The target is a DUF1249 domain-containing protein from a Gammaproteobacteria bacterium, and the sequence shown may be just one domain of it. Its binding site was largely helical, with contributions from neighbouring strands and loops.

Target: MKTLPKTSTHLNVCGSNFFKLRKLLQDFEGPRKSFEKSISKNEKVLIKFNLLSKTKHTLTYEVKHIHPEDSLNDFLIRFCVFIDAKMVEVISFQGEKPFPFYIKNKSVLQSSDEKHQQNTFFFDLLENLLTFAEEIIE

Starting nanobody: EVQLVESGGGLVQAGGSLRLSCAASGSIFNNGLMRWYRQAPGKQRELVASILQGILTLYVDSVKGRFTISRDNAENTLYLQMNSLKPEDTAVYYCWDRDPTDPGLDYWGQGTQVTVSS

The predicted pose of the binder on its target:
């Protein structure tokens, strides 16, 4: 029991993201390389997961938010799945997702915890997709 | 400590509109995941809408096309625009916010009553 509270919370987020991802994509360890989820059929808003690389122990994916009428809100996230550890970790955002500059408690949001913030964003993204997104099978 | 205060509820005739507001007070306004929930008398609290970072908005089927969730970063305020209201929308509406660094921490408002008369 040597882990600081913030470190323990970060590991819990990354572990939770693995199970959310597995539930959302189901056969993601199989041969399928692309998964697509519809957010709004009327607006044709999509979330697309693409497998970028695979090793014995890791999968690297990207996920794109695609809004056909408003590219300003598009995002691209790359993440690594550590299969044996049952963990997911975000490795990059395209264009840097805005970190909330209007959080009033500035001591919570310093750059030393930005990796955790990225993985907590991913946690929230996956939770919303599990709650709302329709399956689209490719 | 974060406090969420809802306002804008009231009595409205069916087909009418209301705009709910949720103002954050205290030390943190979360720019991550925020939601509106509602609870009708004798029923379980249910999710209505979610917004992630002001850009990804999601709705339950019963309110799609009628309700719009949005946020104003300058005012630290979450909104729910409710149009074409039905008696079935009668409920206490709650604002919900998840701590951006600890998903085990969440915050609830006190609720605002919306009553839709037929």
């Amino acid at each position: 029991m040597k882990t600081l509270p913030k470190t323990s919370t970060h590991l819990n987020v990354c572990g939770s993201n693995f199970f959310k991802l597995r539930k959302l994509l189901q056969d993601f360890e199989g041969p399928r390389k692309s998964f697509e989820k519809s957010i709004s059929k009327n607006e044709k808003v999509l979330i697309k997961f693409n497998l970028l690389s695979k090793t014995k122990h890791t999968l690297t994916y990207e996920v794109k938010h695609i809004h056909p009428e408003d590219s300003l809100n598009d995002f691209l996230i790359r993440f690594c799945v550590f299969i044996d550890a049952k963990m997911v970790e975000v490795i990059s955002f395209q264009g840097e997702k805005p970190f909330p500059f209007y959080i009033k408690n500035k001591s919570v949001l310093q750059s030393s915890d930005e990796k955790h913030q990225q993985n907590t964003f991913f946690f929230d993204l996956l939770e919303n997709l599990l709650t709302f997104a329709e399956e689209i099978i490719e | 400590e974060v406090q969420l205060v809802e306002s804008g509820g009231g009595l409205v005739q069916a087909g009418g509109s209301l705009r709910l507001s949720c103002a954050a007070s205290g030390s943190i306004f979360n720019n991550g995941l925020m939601r509106w929930y509602r609870q009708a008398p004798g029923k379980q609290r249910e999710l209505v809408a979610s917004i992630l970072q002001g850009i990804l908005t999601l709705y339950v089927d019963s309110v799609k096309g009628r309700f719009t969730i949005s946020r104003d970063n300058a005012e630290n305020t979450l909104y729910l625009q409710m149009n074409s209201l039905k008696p079935e929308d009668t409920a206490v509406y709650y604002c919900w916010d998840r701590d951006p660094t600890d998903p085990g921490l969440d915050y609830w408002g006190q609720g605002t009553q919306v009553t839709v008369s037929s």

Both the structures and the binding verdicts here were computed, not measured. Numbering is sequential along each chain rather than following an antibody scheme, and every mutation is in the nanobody. Each design was built from the running best and compared with it.

The first design combined p.Leu58Gln in CDR2 with p.Pro100Val in CDR3. Leu58 had rested on target Ile39, Asn128 and Phe132, while Pro100 only grazed target Gln117 and Thr120. Predicted binding was about the same, so the starting nanobody stayed. Gln58 kept Ile39 and Phe132, suggesting that a polar side chain of similar size could cover much of this patch. Val100 remained peripheral.

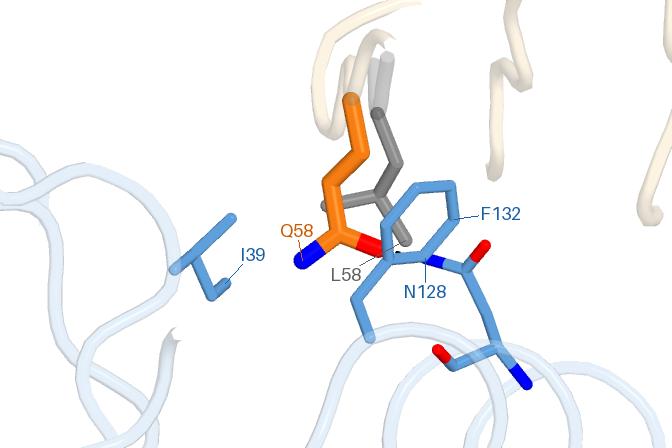
p.Leu58Gln, with the old side chain in gray, the new one in orange, and target Ile39, Asn128 and Phe132 in blue. Throughout, dashed lines are the polar contacts of just the one model drawn; only those that persist from model to model count as bonds in the text.

Next came p.Thr57Ile in CDR2, where threonine had brushed target Ile39, and p.Asp102Tyr in CDR3, where aspartate lay against target Thr9. Predicted binding hardly moved, and neither was kept. Ile57 made no lasting contact and the nanobody's Tyr102 still met Thr9, so the ring apparently found little extra to grip.

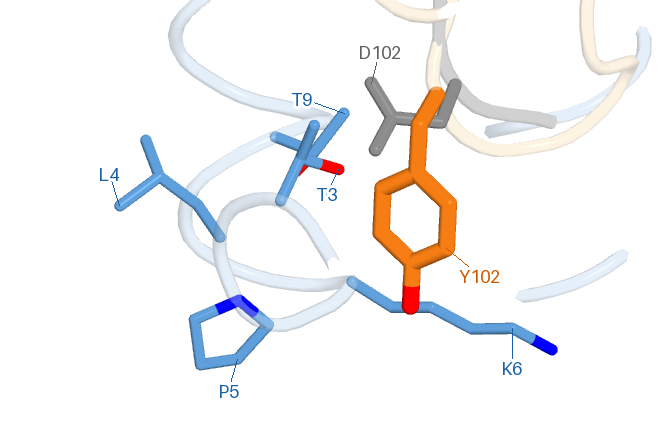
p.Asp102Tyr near target Pro5, Lys6 and Thr9.

p.Leu58Phe revisited the leucine on target Ile39, Asn128 and Phe132, alongside p.Gly104Asn and p.Asp106Ser at CDR3 positions without steady contacts. This design was predicted to bind more tightly and became the running best. Phe58 lay against target Lys37, Asn128 and Phe132, and nanobody Leu56 gained target Phe75. Aromatic packing on Phe132 is a plausible reason, since Asn104 and Ser106 stayed clear of the target, but it was not isolated.

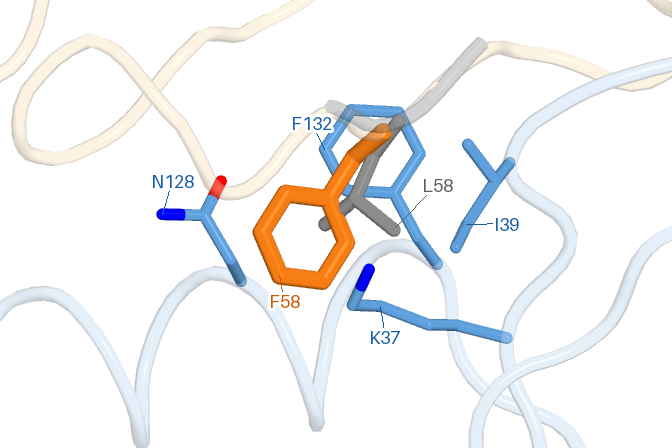
p.Leu58Phe among target Lys37, Ile39, Asn128 and Phe132.

In CDR1, p.Asn30Tyr replaced a residue with no regular partner, and p.Arg35His replaced one hydrogen-bonded to target Asn128. The pair was predicted to bind more weakly and was dropped. Tyr30 hydrogen-bonded to target Asp124, but the nanobody shifted, His35 scarcely reached Asn128, and nanobody Ser50 lost its own bond to that residue. The weakened bonding around Asn128 probably outweighed the gain.

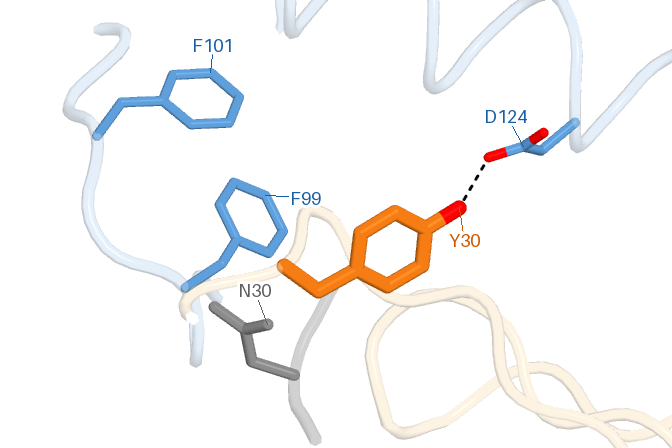
p.Asn30Tyr with target Phe99, Phe101 and Asp124.

Ser50 in CDR2, which bonded to target Asn128 and sat against Phe132, was changed by p.Ser50Arg. With it came p.Tyr59Asn, at a residue that skimmed Phe132. The design was predicted to bind far more weakly and was discarded. No reliable pose emerged, so the cause is uncertain, but a long, charged arginine may not fit where serine did.

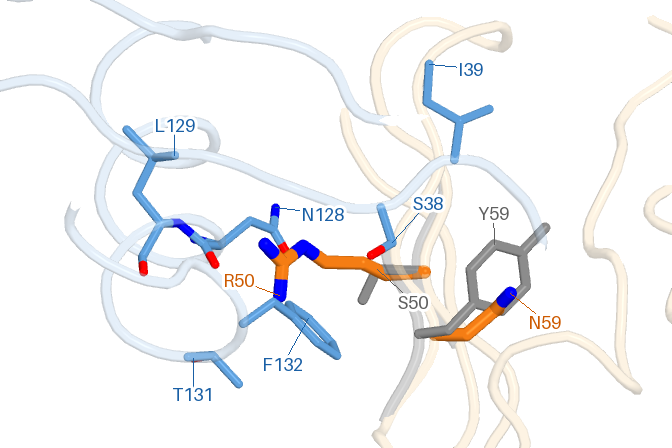
p.Ser50Arg and p.Tyr59Asn laid onto the earlier pose, near target Asn128, Thr131 and Phe132.

p.Ile55Leu altered a CDR2 residue lying on target Asn73, and p.Pro103Val a CDR3 residue lying on target Val13 and Phe123. Tighter binding was predicted, and both were carried forward. The pose moved, with Val103 keeping the same hydrophobic partners and Leu55 only lightly touching target Asn73 and Phe75. These contacts did not explain the gain.

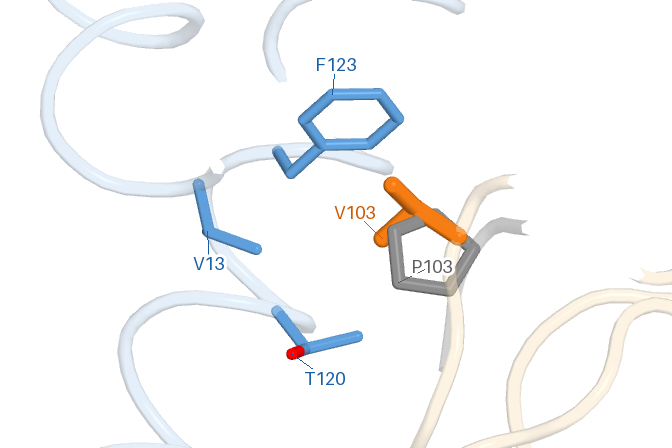
p.Pro103Val beside target Val13, Thr120 and Phe123.

Three leucines were then changed together through p.Leu33Val, p.Leu52Lys and p.Leu56Asn. On the target, Leu33 had touched Asp124, Leu52 had covered Phe121, Asp124 and Leu125, and Leu56 had covered Ile39, His65 and Phe75. The result was predicted to bind much more weakly, and the leucines stayed. There was no dependable pose to inspect, though putting charged and polar groups on a largely hydrophobic surface was probably costly.

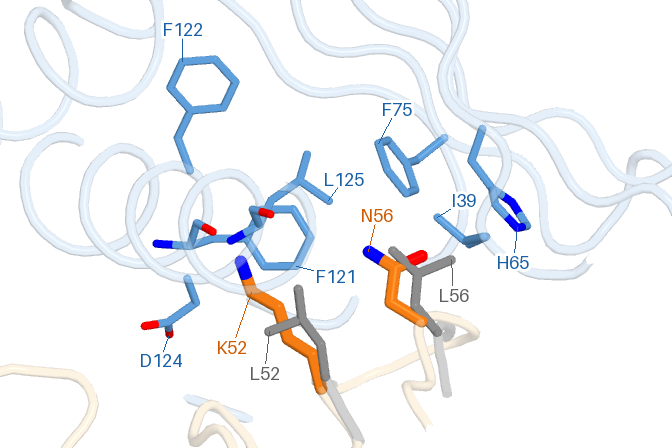
p.Leu52Lys and p.Leu56Asn laid onto the earlier pose, with target Ile39, His65, Phe75, Phe121 and Leu125.

p.Ser50Lys returned to the serine against target Asn128 and Phe132. Its partner, p.Thr101Phe, replaced a CDR3 residue that hydrogen-bonded to target Lys2 and made a backbone hydrogen bond with His116. This design too was predicted to bind far more weakly and was rejected, with no trustworthy pose. Like arginine, lysine may have been too large for position 50, although neither was tested alone.

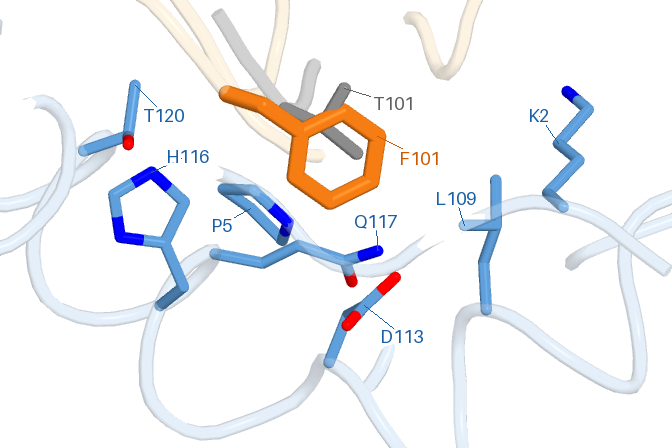
p.Thr101Phe near target Lys2, His116, Gln117 and Thr120.

Another design paired p.Ser27Gln, at a CDR1 position away from the target, with p.Leu56Tyr, at the leucine on target Ile39, His65 and Phe75. It was predicted to bind more tightly and took over as the running best. Tyr56 spread across target His65, Asn73, Phe75 and Phe121 and hydrogen-bonded to the Asn73 backbone, while framework Val60 gained target Phe132. Gln27 made no steady contact, so the likelier contributor was tyrosine, which offers both a broad ring and a hydroxyl.

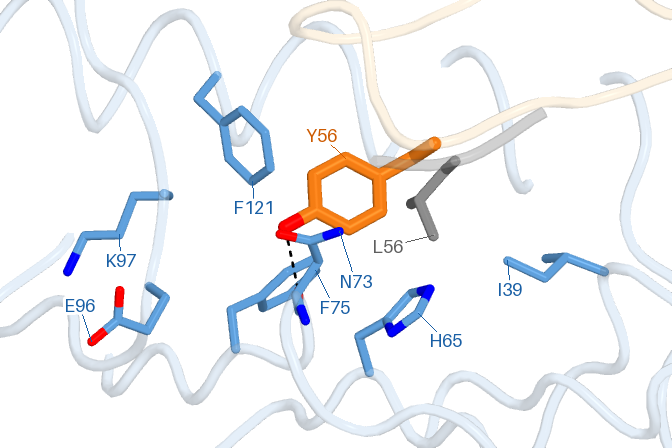
p.Leu56Tyr among target His65, Asn73, Phe75 and Phe121.

p.Asn30Val, p.Arg98Asn and p.Thr101Ser followed. Asn30 had grazed target Pro100, and Arg98 in CDR3 had formed a salt bridge with target Asp124. Thr101 had rested on target Tyr102 while keeping its backbone bond with His116. The trio was predicted to bind far more weakly and was set aside. Val30 settled onto Pro100, but Asn98 offered Asp124 only a hydrogen bond, and Ser101 barely reached target Thr9 and His116. Losing the charge pair and loosening CDR3 could both have mattered.

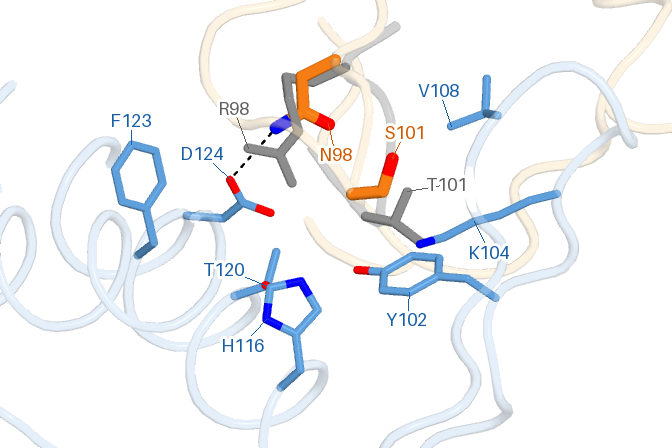
p.Thr101Ser and p.Arg98Asn with target Tyr102, His116, Thr120 and Asp124.

In CDR2, p.Gln53Pro replaced a glutamine on target Phe99 and Phe121, and p.Tyr56Leu removed the tyrosine spanning target His65, Asn73, Phe75 and Phe121. Weaker binding was predicted, leaving the running best in place. In a shifted pose, Pro53 met target Pro98 and Phe121, while Leu56 kept only His65 and Phe75. That supported the case for tyrosine, though proline may also have strained the loop.

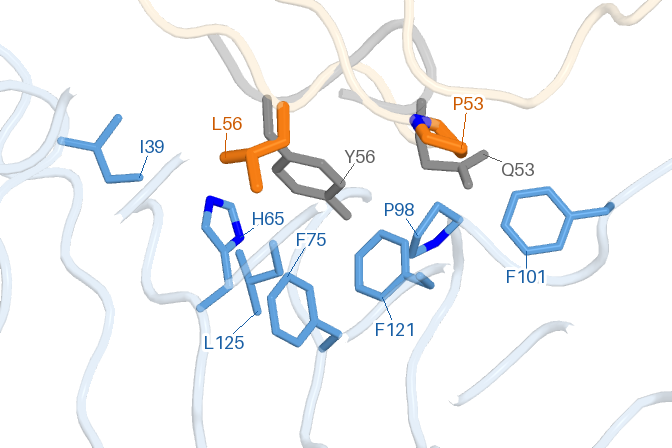
p.Tyr56Leu and p.Gln53Pro near target His65, Phe75, Pro98 and Phe121.

p.Gln53Ser changed the same glutamine, this time with p.Leu55Ile at the contact with target Asn73 and p.Phe58Leu at the ring on target Ile39, Asn128 and Phe132. This combination was predicted to bind much more weakly and was not kept. Ile55 and Leu58 retained their partners, but the pose moved, Ser53 only skimmed target Pro98 and Phe121, and nanobody Val60 left Phe132. Thinner coverage of the aromatic residues may have contributed.

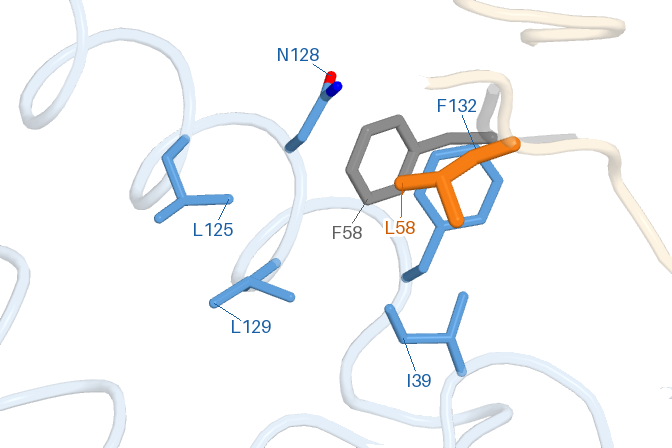
p.Phe58Leu beside target Ile39, Asn128 and Phe132.

p.Leu52Phe enlarged the residue on target Phe121, Asp124 and Leu125, accompanied by p.Gly32Ala in CDR1 and p.Asn104His, both at positions without stable contacts. The design was predicted to bind more weakly and was passed over. All three gained target contacts: Phe52 added Ile39 and Asn128, Ala32 met Phe121 and Asp124, and His104 reached Asn12 and Ser16. However, the nanobody shifted, its Arg35 turned to target Glu127 and Thr131, both Arg35 and Ser50 lost their bonds to Asn128, and framework Leu47 left target Phe132. The new contacts apparently did not compensate.

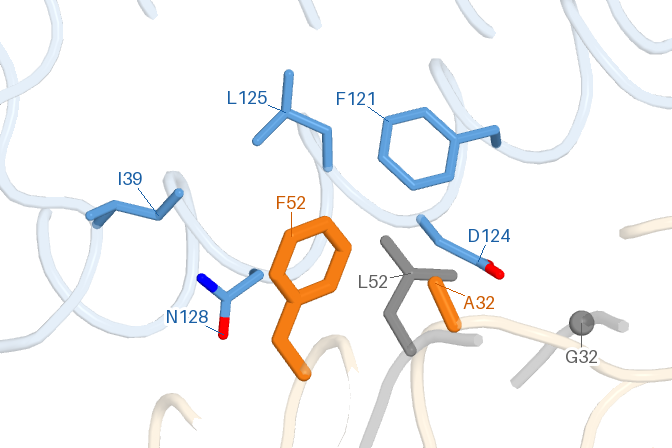
p.Leu52Phe and p.Gly32Ala among target Ile39, Phe121, Asp124, Leu125 and Asn128.

Then p.Leu55Gln and p.Tyr59Arg changed the CDR2 residues resting on target Asn73 and brushing target Phe132, respectively. They were predicted to bind far more weakly and were left behind. No convincing pose was found. Both designs that replaced Tyr59 ended this way, so its ring may support the nanobody's binding face, but each carried a second mutation.

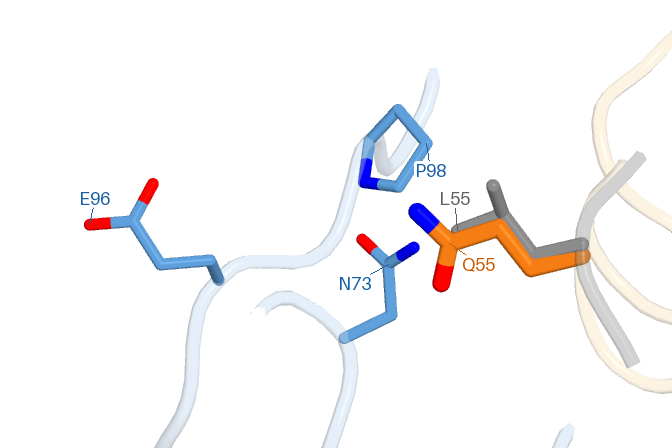
p.Leu55Gln laid onto the earlier pose, near target Asn73, Glu96 and Pro98.

p.Leu52Phe was tried again at the leucine on target Phe121, Asp124 and Leu125, now with p.Asn104Arg at the non-contacting CDR3 position. Much weaker binding was predicted, and neither was adopted. Phe52 kept the same partners and Arg104 hydrogen-bonded to target Thr9, but nanobody Arg35 lost its bond to target Asn128 and Val60 left Phe132. Both Phe52 designs broke that Arg35 bond, hinting that the ring was too bulky here.

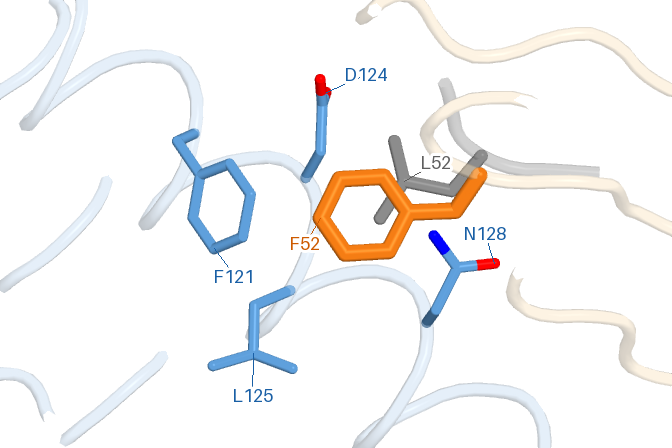
p.Leu52Phe against target Phe121, Asp124, Leu125 and Asn128.

The best design overall carried p.Ser27Gln, p.Ile55Leu, p.Leu56Tyr, p.Leu58Phe, p.Pro103Val, p.Gly104Asn and p.Asp106Ser. It was predicted to bind far more tightly than the starting nanobody, with a confidently modelled interface.

Final nanobody: EVQLVESGGGLVQAGGSLRLSCAASGQIFNNGLMRWYRQAPGKQRELVASILQGLYTFYVDSVKGRFTISRDNAENTLYLQMNSLKPEDTAVYYCWDRDPTDVNLSYWGQGTQVTVSS

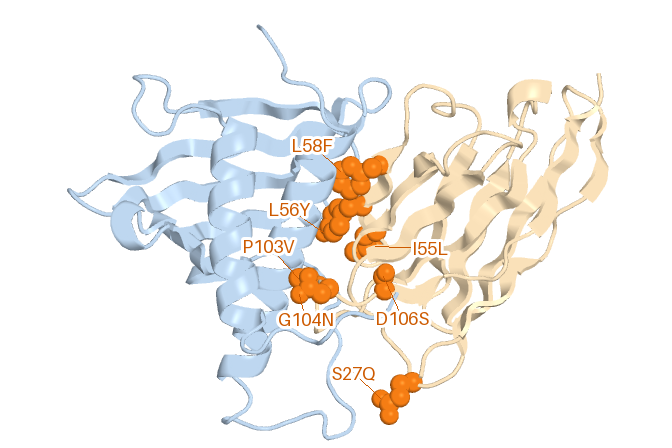
The final complex, with the target in pale blue, the nanobody in pale orange, and side chains that differ from the start as orange spheres.

For this target, the predictions favored hydrophobic coverage, mostly from CDR2. That meant a tyrosine at nanobody position 56 for target His65, Asn73, Phe75 and Phe121, a phenylalanine at 58 for target Phe132, and a leucine at 52 for target Phe121 and Leu125. In CDR3, a compact nonpolar residue at 103 suited target Val13 and Phe123. The favored designs also kept their polar anchors, with nanobody Arg35 and Ser50 bonded to target Asn128, Arg98 paired with target Asp124, and Thr101 against target His116.

Although mutations were never tested singly, the predictions argued against long, charged side chains at nanobody position 50, lysine or phenylalanine at 52, and replacing Gln53 or Tyr59. They also disfavored gaining contacts elsewhere at the expense of those with target Asn128 and Phe132.